The target was an IS4 family transposase from Rickettsieae, with this sequence: MIIAWRVLFLTYIGRYHPSLSCELFYEEVEWKSVYIIAYKKPPPNNAPSIGKINKIIAGFGGFLNRKSDKAPGIKSMWIGLQRLRDFTLPFKTFNSLKTYG

The site was a largely helical surface, rich in aromatic and aliphatic side chains, where the target's N-terminal stretch met a segment from much later in the chain. The starting design was a helical minibinder of 87 residues: SSALMKLMESLLSRDFKDKEEVLEALAELGEVIESPEDFRAAKAFVKMLGQMAEKNGNEEIAELIKDFLDDLAEVLEFMEEEEEESQ

Here is the predicted structure of the unmutated complex.
């Protein structure tokens, strides 16, 4: 339930306000992990736009960013965000233990 | 949840001028939902906001809210389908 609300919100922000910085909505570890997963390269120093990051995330869920000026749909975002969360969950857990320890 | 109730009261006093302000309100609501009861209350509240926007002639805002709620229902169906396929 709560996850569904977040997925919709992130999708709609990327659709209607694609130029906003993704750091307003994603943790640093999340958006940097997107670049490592997608390109196997160091992430940029500055956070990219939410529109750009969402297209990459949706690619994890099957979104084909061909000649498209359209934002990703709900299904590809939902699958992509789950895969991103699965990748980052162990890292967040270890950091959380350090913060509270 | 008193955080949810307080936020909903605050949102009733806001004049939503564009889609960005509505999306910010949706984000704030999502941050305070902690239970299924909170989720249902927030969903009903957002539906009411959409009806108010339609009545006030804010067609763009009303359409955004309607699309959000329709898509929310679709995502919930995807979650149920995936759980069945994962057995």
């Amino acid at each position: 339930m709560i996850i569904a609300w977040r997925v919709l919100f992130l999708t709609y922000i990327g659709r209607y306000h694609p130029s906003l910085s993704c750091e307003l909505f994603y943790e640093e570890v999340e958006w940097k992990s997107v670049y490592i997963i997608a390109y196997k390269k160091p992430p940029p120093n500055n956070a990219p736009s939410i529109g750009k990051i969402n297209k990459i995330i949706a690619g994890f869920g099957g979104f084909l960013n061909r000649k498209s000026d359209k934002a990703p749909g709900i299904k590809s975002m939902w699958i992509g965000l789950q895969r991103l969360r699965d990748f980052t969950l162990p890292f967040k857990t270890f950091n959380s233990l350090k913060t509270y320890g | 949840s008193s955080a949810l109730m307080k936020l909903m009261e605050s949102l009733l006093s806001r004049d939503f001028k564009d889609k960005e302000e509505v999306l910010e309100a949706l984000a704030e609501l999502g941050e305070v939902i902690e239970s299924p009861e909170d989720f249902r209350a927030a969903k009903a509240f957002v539906k009411m906001l959409g009806q108010m926007a339609e009545k006030n002639g804010n067609e763009e805002i009303a359409e955004l809210i309607k699309d959000f709620l329709d898509d929310l229902a679709e995502v919930l169906e995807f979650m149920e389908e995936e759980e069945e396929e994962s057995q």

On the target, the site ran from Ala4 to His17 and also took in Ile74, Lys75 and Trp78. Every structure and binding outcome here came from computation rather than experiment. Each mutant was made from, and compared with, the parent sequence, meaning the best design up to that point.

Glu82→Lys likely made the binder neither tighter nor looser than the parent sequence. The substitution reversed a charge near the end of the binder's fourth helix. The starting design could not be placed reliably on the target, and neither could this mutant, so Glu82 stayed.

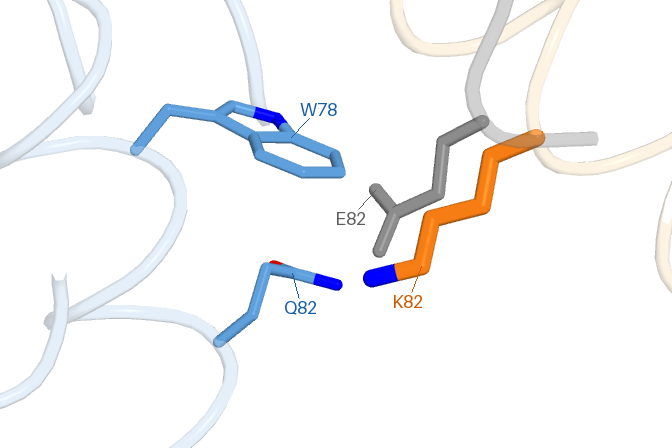
Glu82→Lys with target Trp78 and Gln82, the old side chain in gray, the new one in orange and the target's residues in blue. Only one of the repeated predictions is pictured each time, with dashes for its possible hydrogen bonds; the text counts only contacts that most of the models share.

For the binder carrying Asp71→Leu, the predicted association was favored over that of the parent sequence. A well-defined complex appeared, with the leucine, on the fourth helix, lying against target Leu8, Thr11, Tyr12 and Ile74. A carboxylate would have been costly to bury in that mostly nonpolar patch, which probably explained the advantage of a hydrocarbon of similar shape. Leu71 was carried forward.

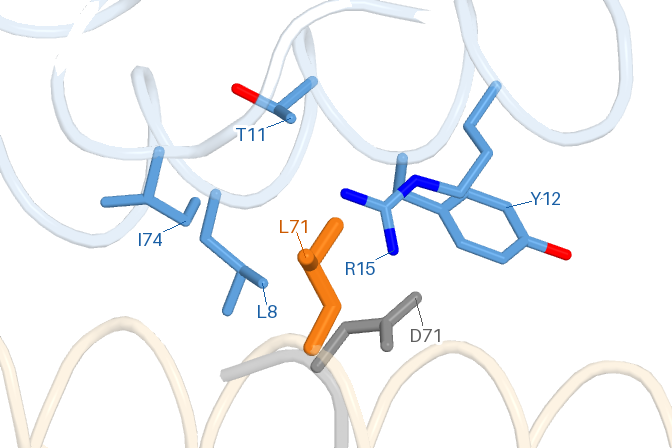
Asp71→Leu with target Leu8, Thr11, Tyr12, Arg15 and Ile74, the old binder laid onto the new pose.

For the Glu74→Ala mutant, binding was expected to be far weaker than the parent's. Binder Glu74, a turn along from Leu71, had formed a salt bridge with target Arg15. Alanine offered neither the charge nor the reach, and the binder no longer had a dependable placement.

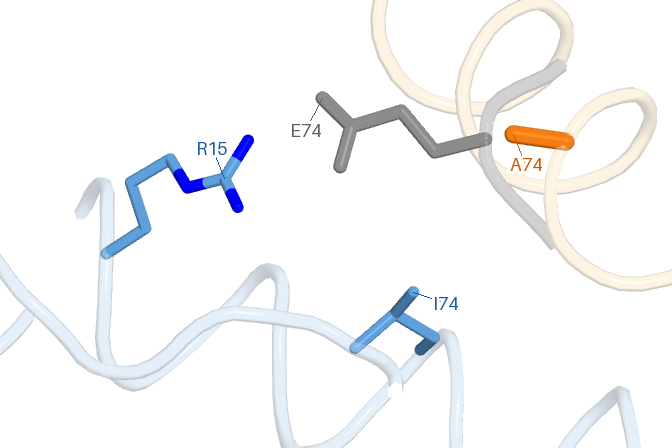
Binder Glu74→Ala with target Arg15 and Ile74.

With Glu74→Ile, computed binding also came out far weaker, again without a credible complex. Isoleucine supplied more bulk than alanine but could not pair with target Arg15 either, and it is less suited to a helix. Nonpolar volume alone apparently could not stand in for the glutamate.

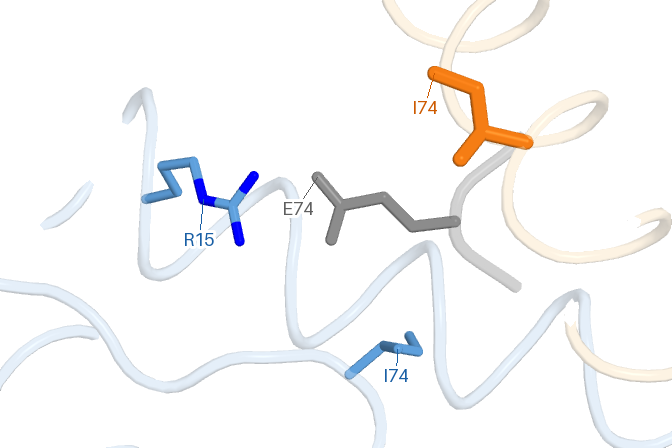
Binder Glu74→Ile with target Arg15 and Ile74.

Given Phe39→Met + Leu72→Lys, predicted binding was greatly diminished. In the parent, Phe39 on the third helix had rested against target Ala4 and Trp5, and Leu72 on the fourth against target Leu8. The mutant had no settled binding mode. Losing the ring or bringing a charge up to a leucine could each have been responsible, but the two were not separated.

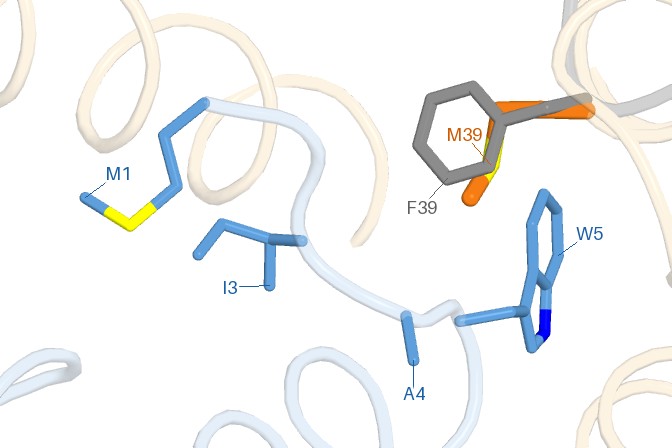
Phe39→Met with target Met1, Ile3, Ala4 and Trp5.

Glu74→Arg was predicted to make a much looser binder than the parent sequence. It put a positive charge where the acidic partner of target Arg15 had been, and the docking became uncertain. Repulsion may have contributed, though the uncharged replacements had also fared badly, so loss of the glutamate was the simpler inference.

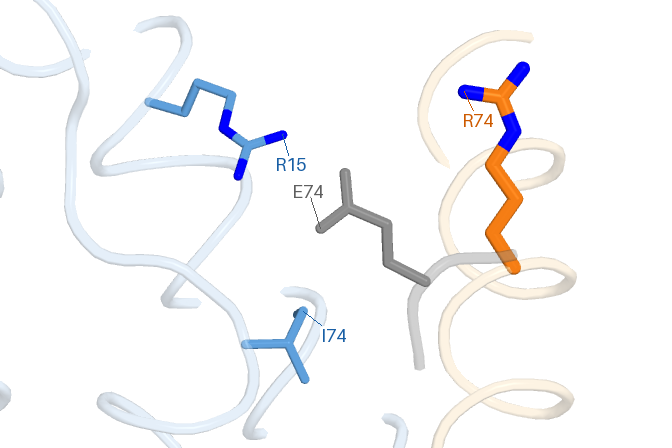
Binder Glu74→Arg with target Arg15 and Ile74.

For the binder carrying Pro36→Tyr + Ala42→Trp, the modelled association was strongly disfavored. Both positions lay in the third helix, where Pro36 had touched target Met1 and Ala42 target Trp5. Large aromatics in place of these compact residues may have crowded the interface, but no trustworthy complex remained to show this, and neither substitution could be blamed alone.

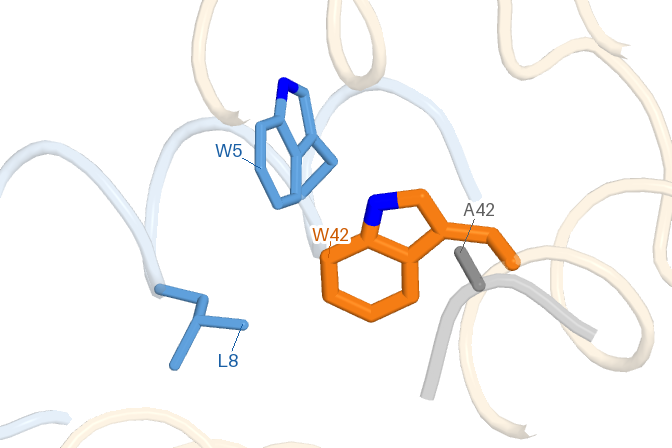
Ala42→Trp with target Trp5 and Leu8.

For the Leu23→Pro + Ile33→Thr mutant, expected binding was far weaker than the parent's. Leu23, in the second helix, had contacted target Tyr12, Ile13 and His17, while Ile33, in the following loop, had leaned on target Trp5. The mutant could not be positioned with any assurance. Proline tends to break a helix and threonine is smaller and more polar than isoleucine, so either could have done harm.

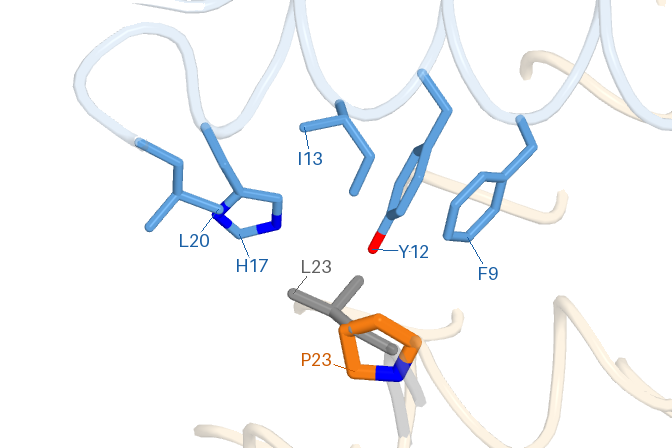
Leu23→Pro with target Phe9, Tyr12, Ile13, His17 and Leu20.

With Ile33→Leu, predicted binding came out weaker than for the parent sequence. The leucine kept the loop's contact with target Trp5 and also reached target Ile2, so the contacts did not explain the decline. Touching more of the target was evidently no guarantee of a better design.

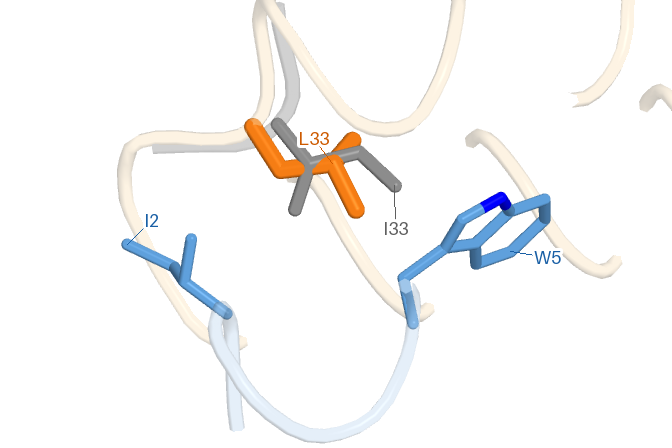
Ile33→Leu with target Ile2 and Trp5.

Given Asp67→Ile, the expectation was for sharply diminished binding. Asp67, a turn before Leu71 on the fourth helix, had lain against target Tyr16, and with isoleucine no reliable arrangement emerged. Trading aspartate for a hydrophobic residue had helped at binder position 71, but this spot perhaps needed a polar group beside the tyrosine, or tolerated β-branching poorly.

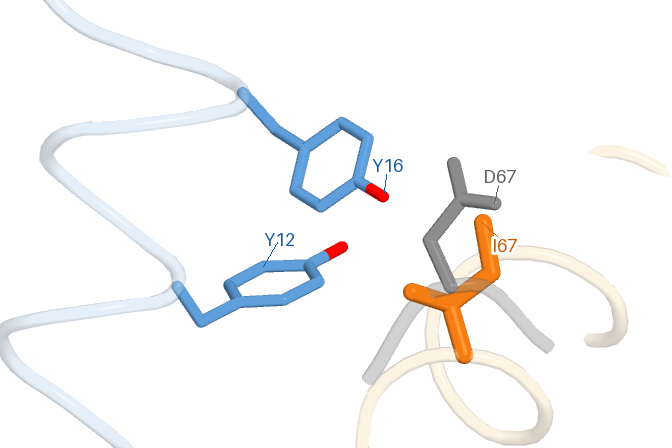
Asp67→Ile with target Tyr12 and Tyr16.

Ala42→Val made the binder looser than the parent sequence, by prediction. Valine still met target Trp5, but binder Leu29 and Val46 lost their contacts with that ring, while binder Phe39 picked up target Met1. The added methyl groups probably disturbed the fit around the tryptophan, suggesting that alanine served here by leaving room.

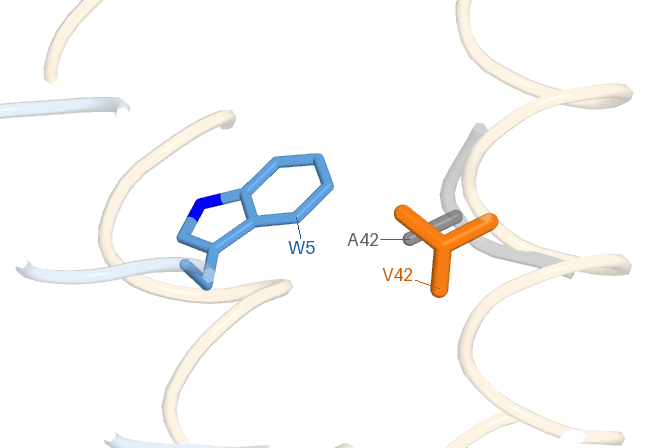
Ala42→Val with target Trp5.

For the binder carrying Glu34→Asp, the computed association was on par with the parent's. This loop residue only grazed target Ile2, before and after. Shortening a peripheral side chain while keeping its charge seemed to matter little, and the substitution was not retained.

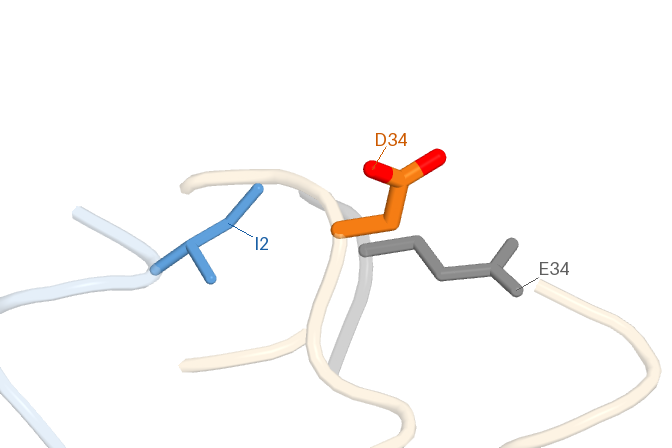
Glu34→Asp with target Ile2.

For the Ile33→Val + Phe78→Ile mutant, binding was expected to be stronger than the parent's. Val33 merely brushed target Trp5, where isoleucine had made fuller contact. On the fourth helix, Ile78 met target Ile74, Lys75 and Trp78 as the phenylalanine had, and nearby binder Val75 now reached Trp78 too. Smaller side chains may have let the binder settle differently, though neither substitution could be credited alone. The salt bridge from binder Glu74 to target Arg15 disappeared, so that pairing was probably not the whole reason the glutamate had been hard to replace. Both substitutions joined Leu71 in the parent sequence.

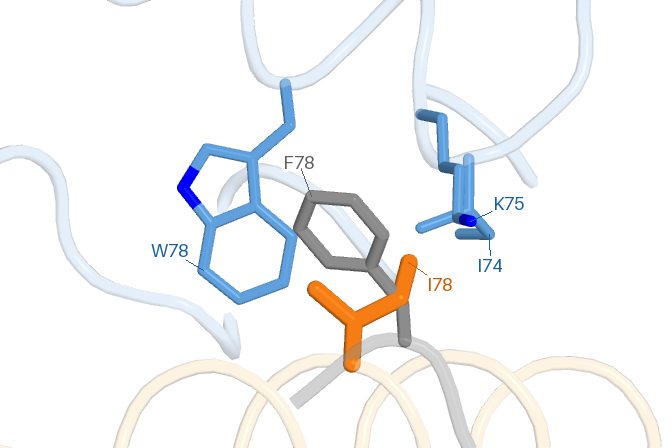
Binder Phe78→Ile with target Ile74, Lys75 and Trp78.

With Val75→His, modelled binding came out weaker than for this new parent. The valine had nestled among target Leu8, Ile74 and Trp78; histidine kept only Ile74 of these and added Ile3. Binder Ile78 lost target Ile74 and Trp78, and binder Phe39 lost target Ala4. New contacts formed from binder Ala27 to target Phe25 and from binder Pro36 to target Ile2, along with a backbone hydrogen bond between binder Leu64 and target Tyr12. Such scattered changes suggested that a larger, polar ring fitted the hydrophobic hollow poorly and shifted the whole binder.

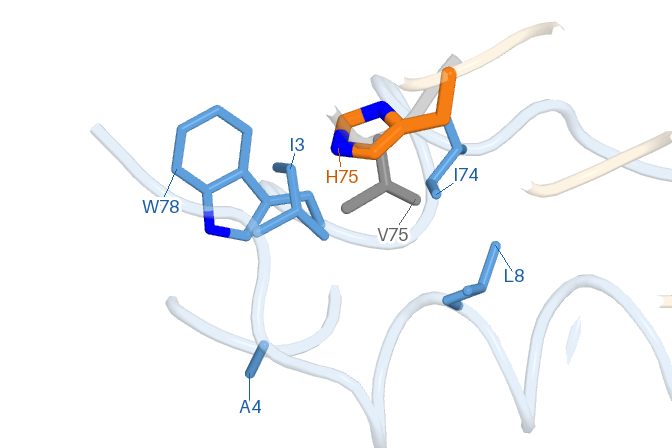
Val75→His with target Ile3, Ala4, Leu8, Ile74 and Trp78.

Given Leu64→Tyr, predicted binding was improved. Leucine at this fourth-helix position had contacted only target Tyr12. Tyrosine lay against both Tyr12 and Tyr16, made a backbone hydrogen bond to Tyr12 and hydrogen-bonded to target His17. A ring with a polar tip plausibly suited this aromatic but polar end of the site. Binder Asp67 also gained a hydrogen bond to target Tyr16, and binder Leu23 reached target Phe9 as binder Phe68 left it. Although binder Ile78 lost touch with target Ile74 and Lys75, the balance was favorable and Tyr64 was kept.

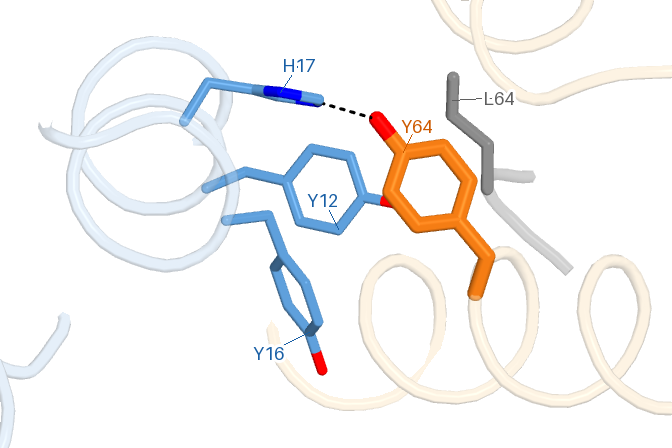
Leu64→Tyr with target Tyr12, Tyr16 and His17.

Leu26→Glu + Phe68→Gln was predicted to make the binder far looser than the parent sequence. Leu26, in the second helix, had made a backbone hydrogen bond to target Trp5, and Phe68, in the fourth, had sat among target Trp5, Leu8 and Tyr12. No convincing complex survived. A backbone bond needs no particular side chain, so the likelier trouble was polarity introduced into hydrophobic surroundings, through either substitution or both.

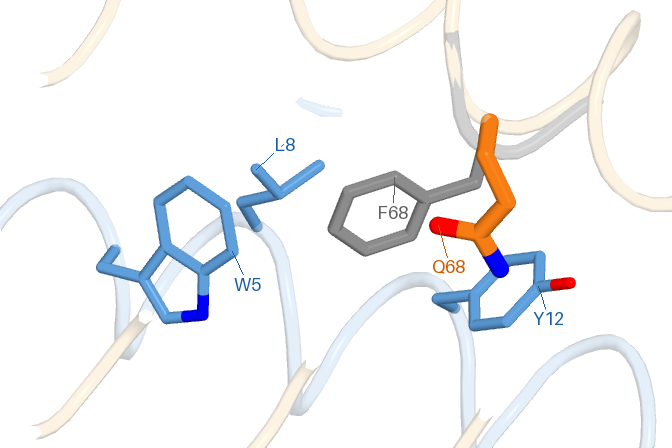
Phe68→Gln with target Trp5, Leu8 and Tyr12, the mutant laid onto the earlier design's pose.

The best design overall carried Ile33→Val + Leu64→Tyr + Asp71→Leu + Phe78→Ile. It had a confidently modelled interface and was predicted to bind far better than the starting design, and its sequence was: SSALMKLMESLLSRDFKDKEEVLEALAELGEVVESPEDFRAAKAFVKMLGQMAEKNGNEEIAEYIKDFLDLLAEVLEIMEEEEEESQ

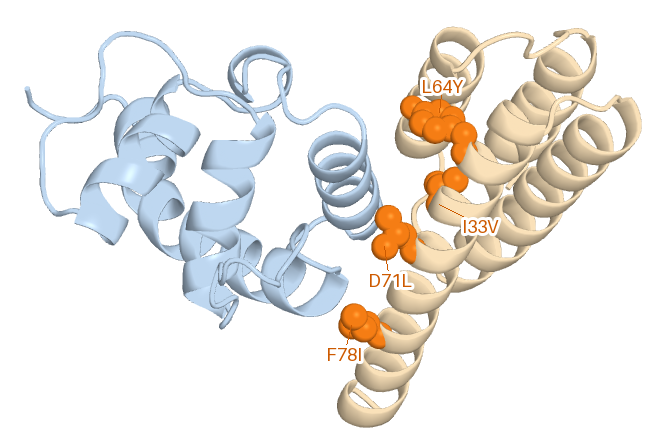
The whole final complex, with the target in pale blue, the binder in pale orange and the side chains that differ from the start as orange spheres.

Taken together, the predictions favored a hydrophobic binder face along the target's N-terminal helix, with polar groups at its margin. Target Trp5 was surrounded by binder Leu29, Val33, Phe39, Ala42, Phe68 and Leu72, with a backbone hydrogen bond from Leu26, and position 42 did best when small. Leucine at binder position 71 spanned target Thr11, Tyr12 and Ile74, while binder Leu23 covered target Phe9, Tyr12 and Ile13. A compact nonpolar residue at binder position 75 suited target Ala4, Leu8, Ile74 and Trp78, with binder Ile78 alongside, although that isoleucine was only introduced together with Val33. Near target Tyr16 and His17, the preference was for side chains able to hydrogen-bond, namely tyrosine at binder position 64 and aspartate at 67.

The predictions argued against extra bulk at binder position 42, histidine at 75, isoleucine at 67 and leucine at 33, and against replacing Glu74, even though its salt bridge did not persist. On the weaker evidence of paired substitutions, they also favored keeping proline out of the second helix and keeping charged or polar side chains away from binder positions 26, 68 and 72.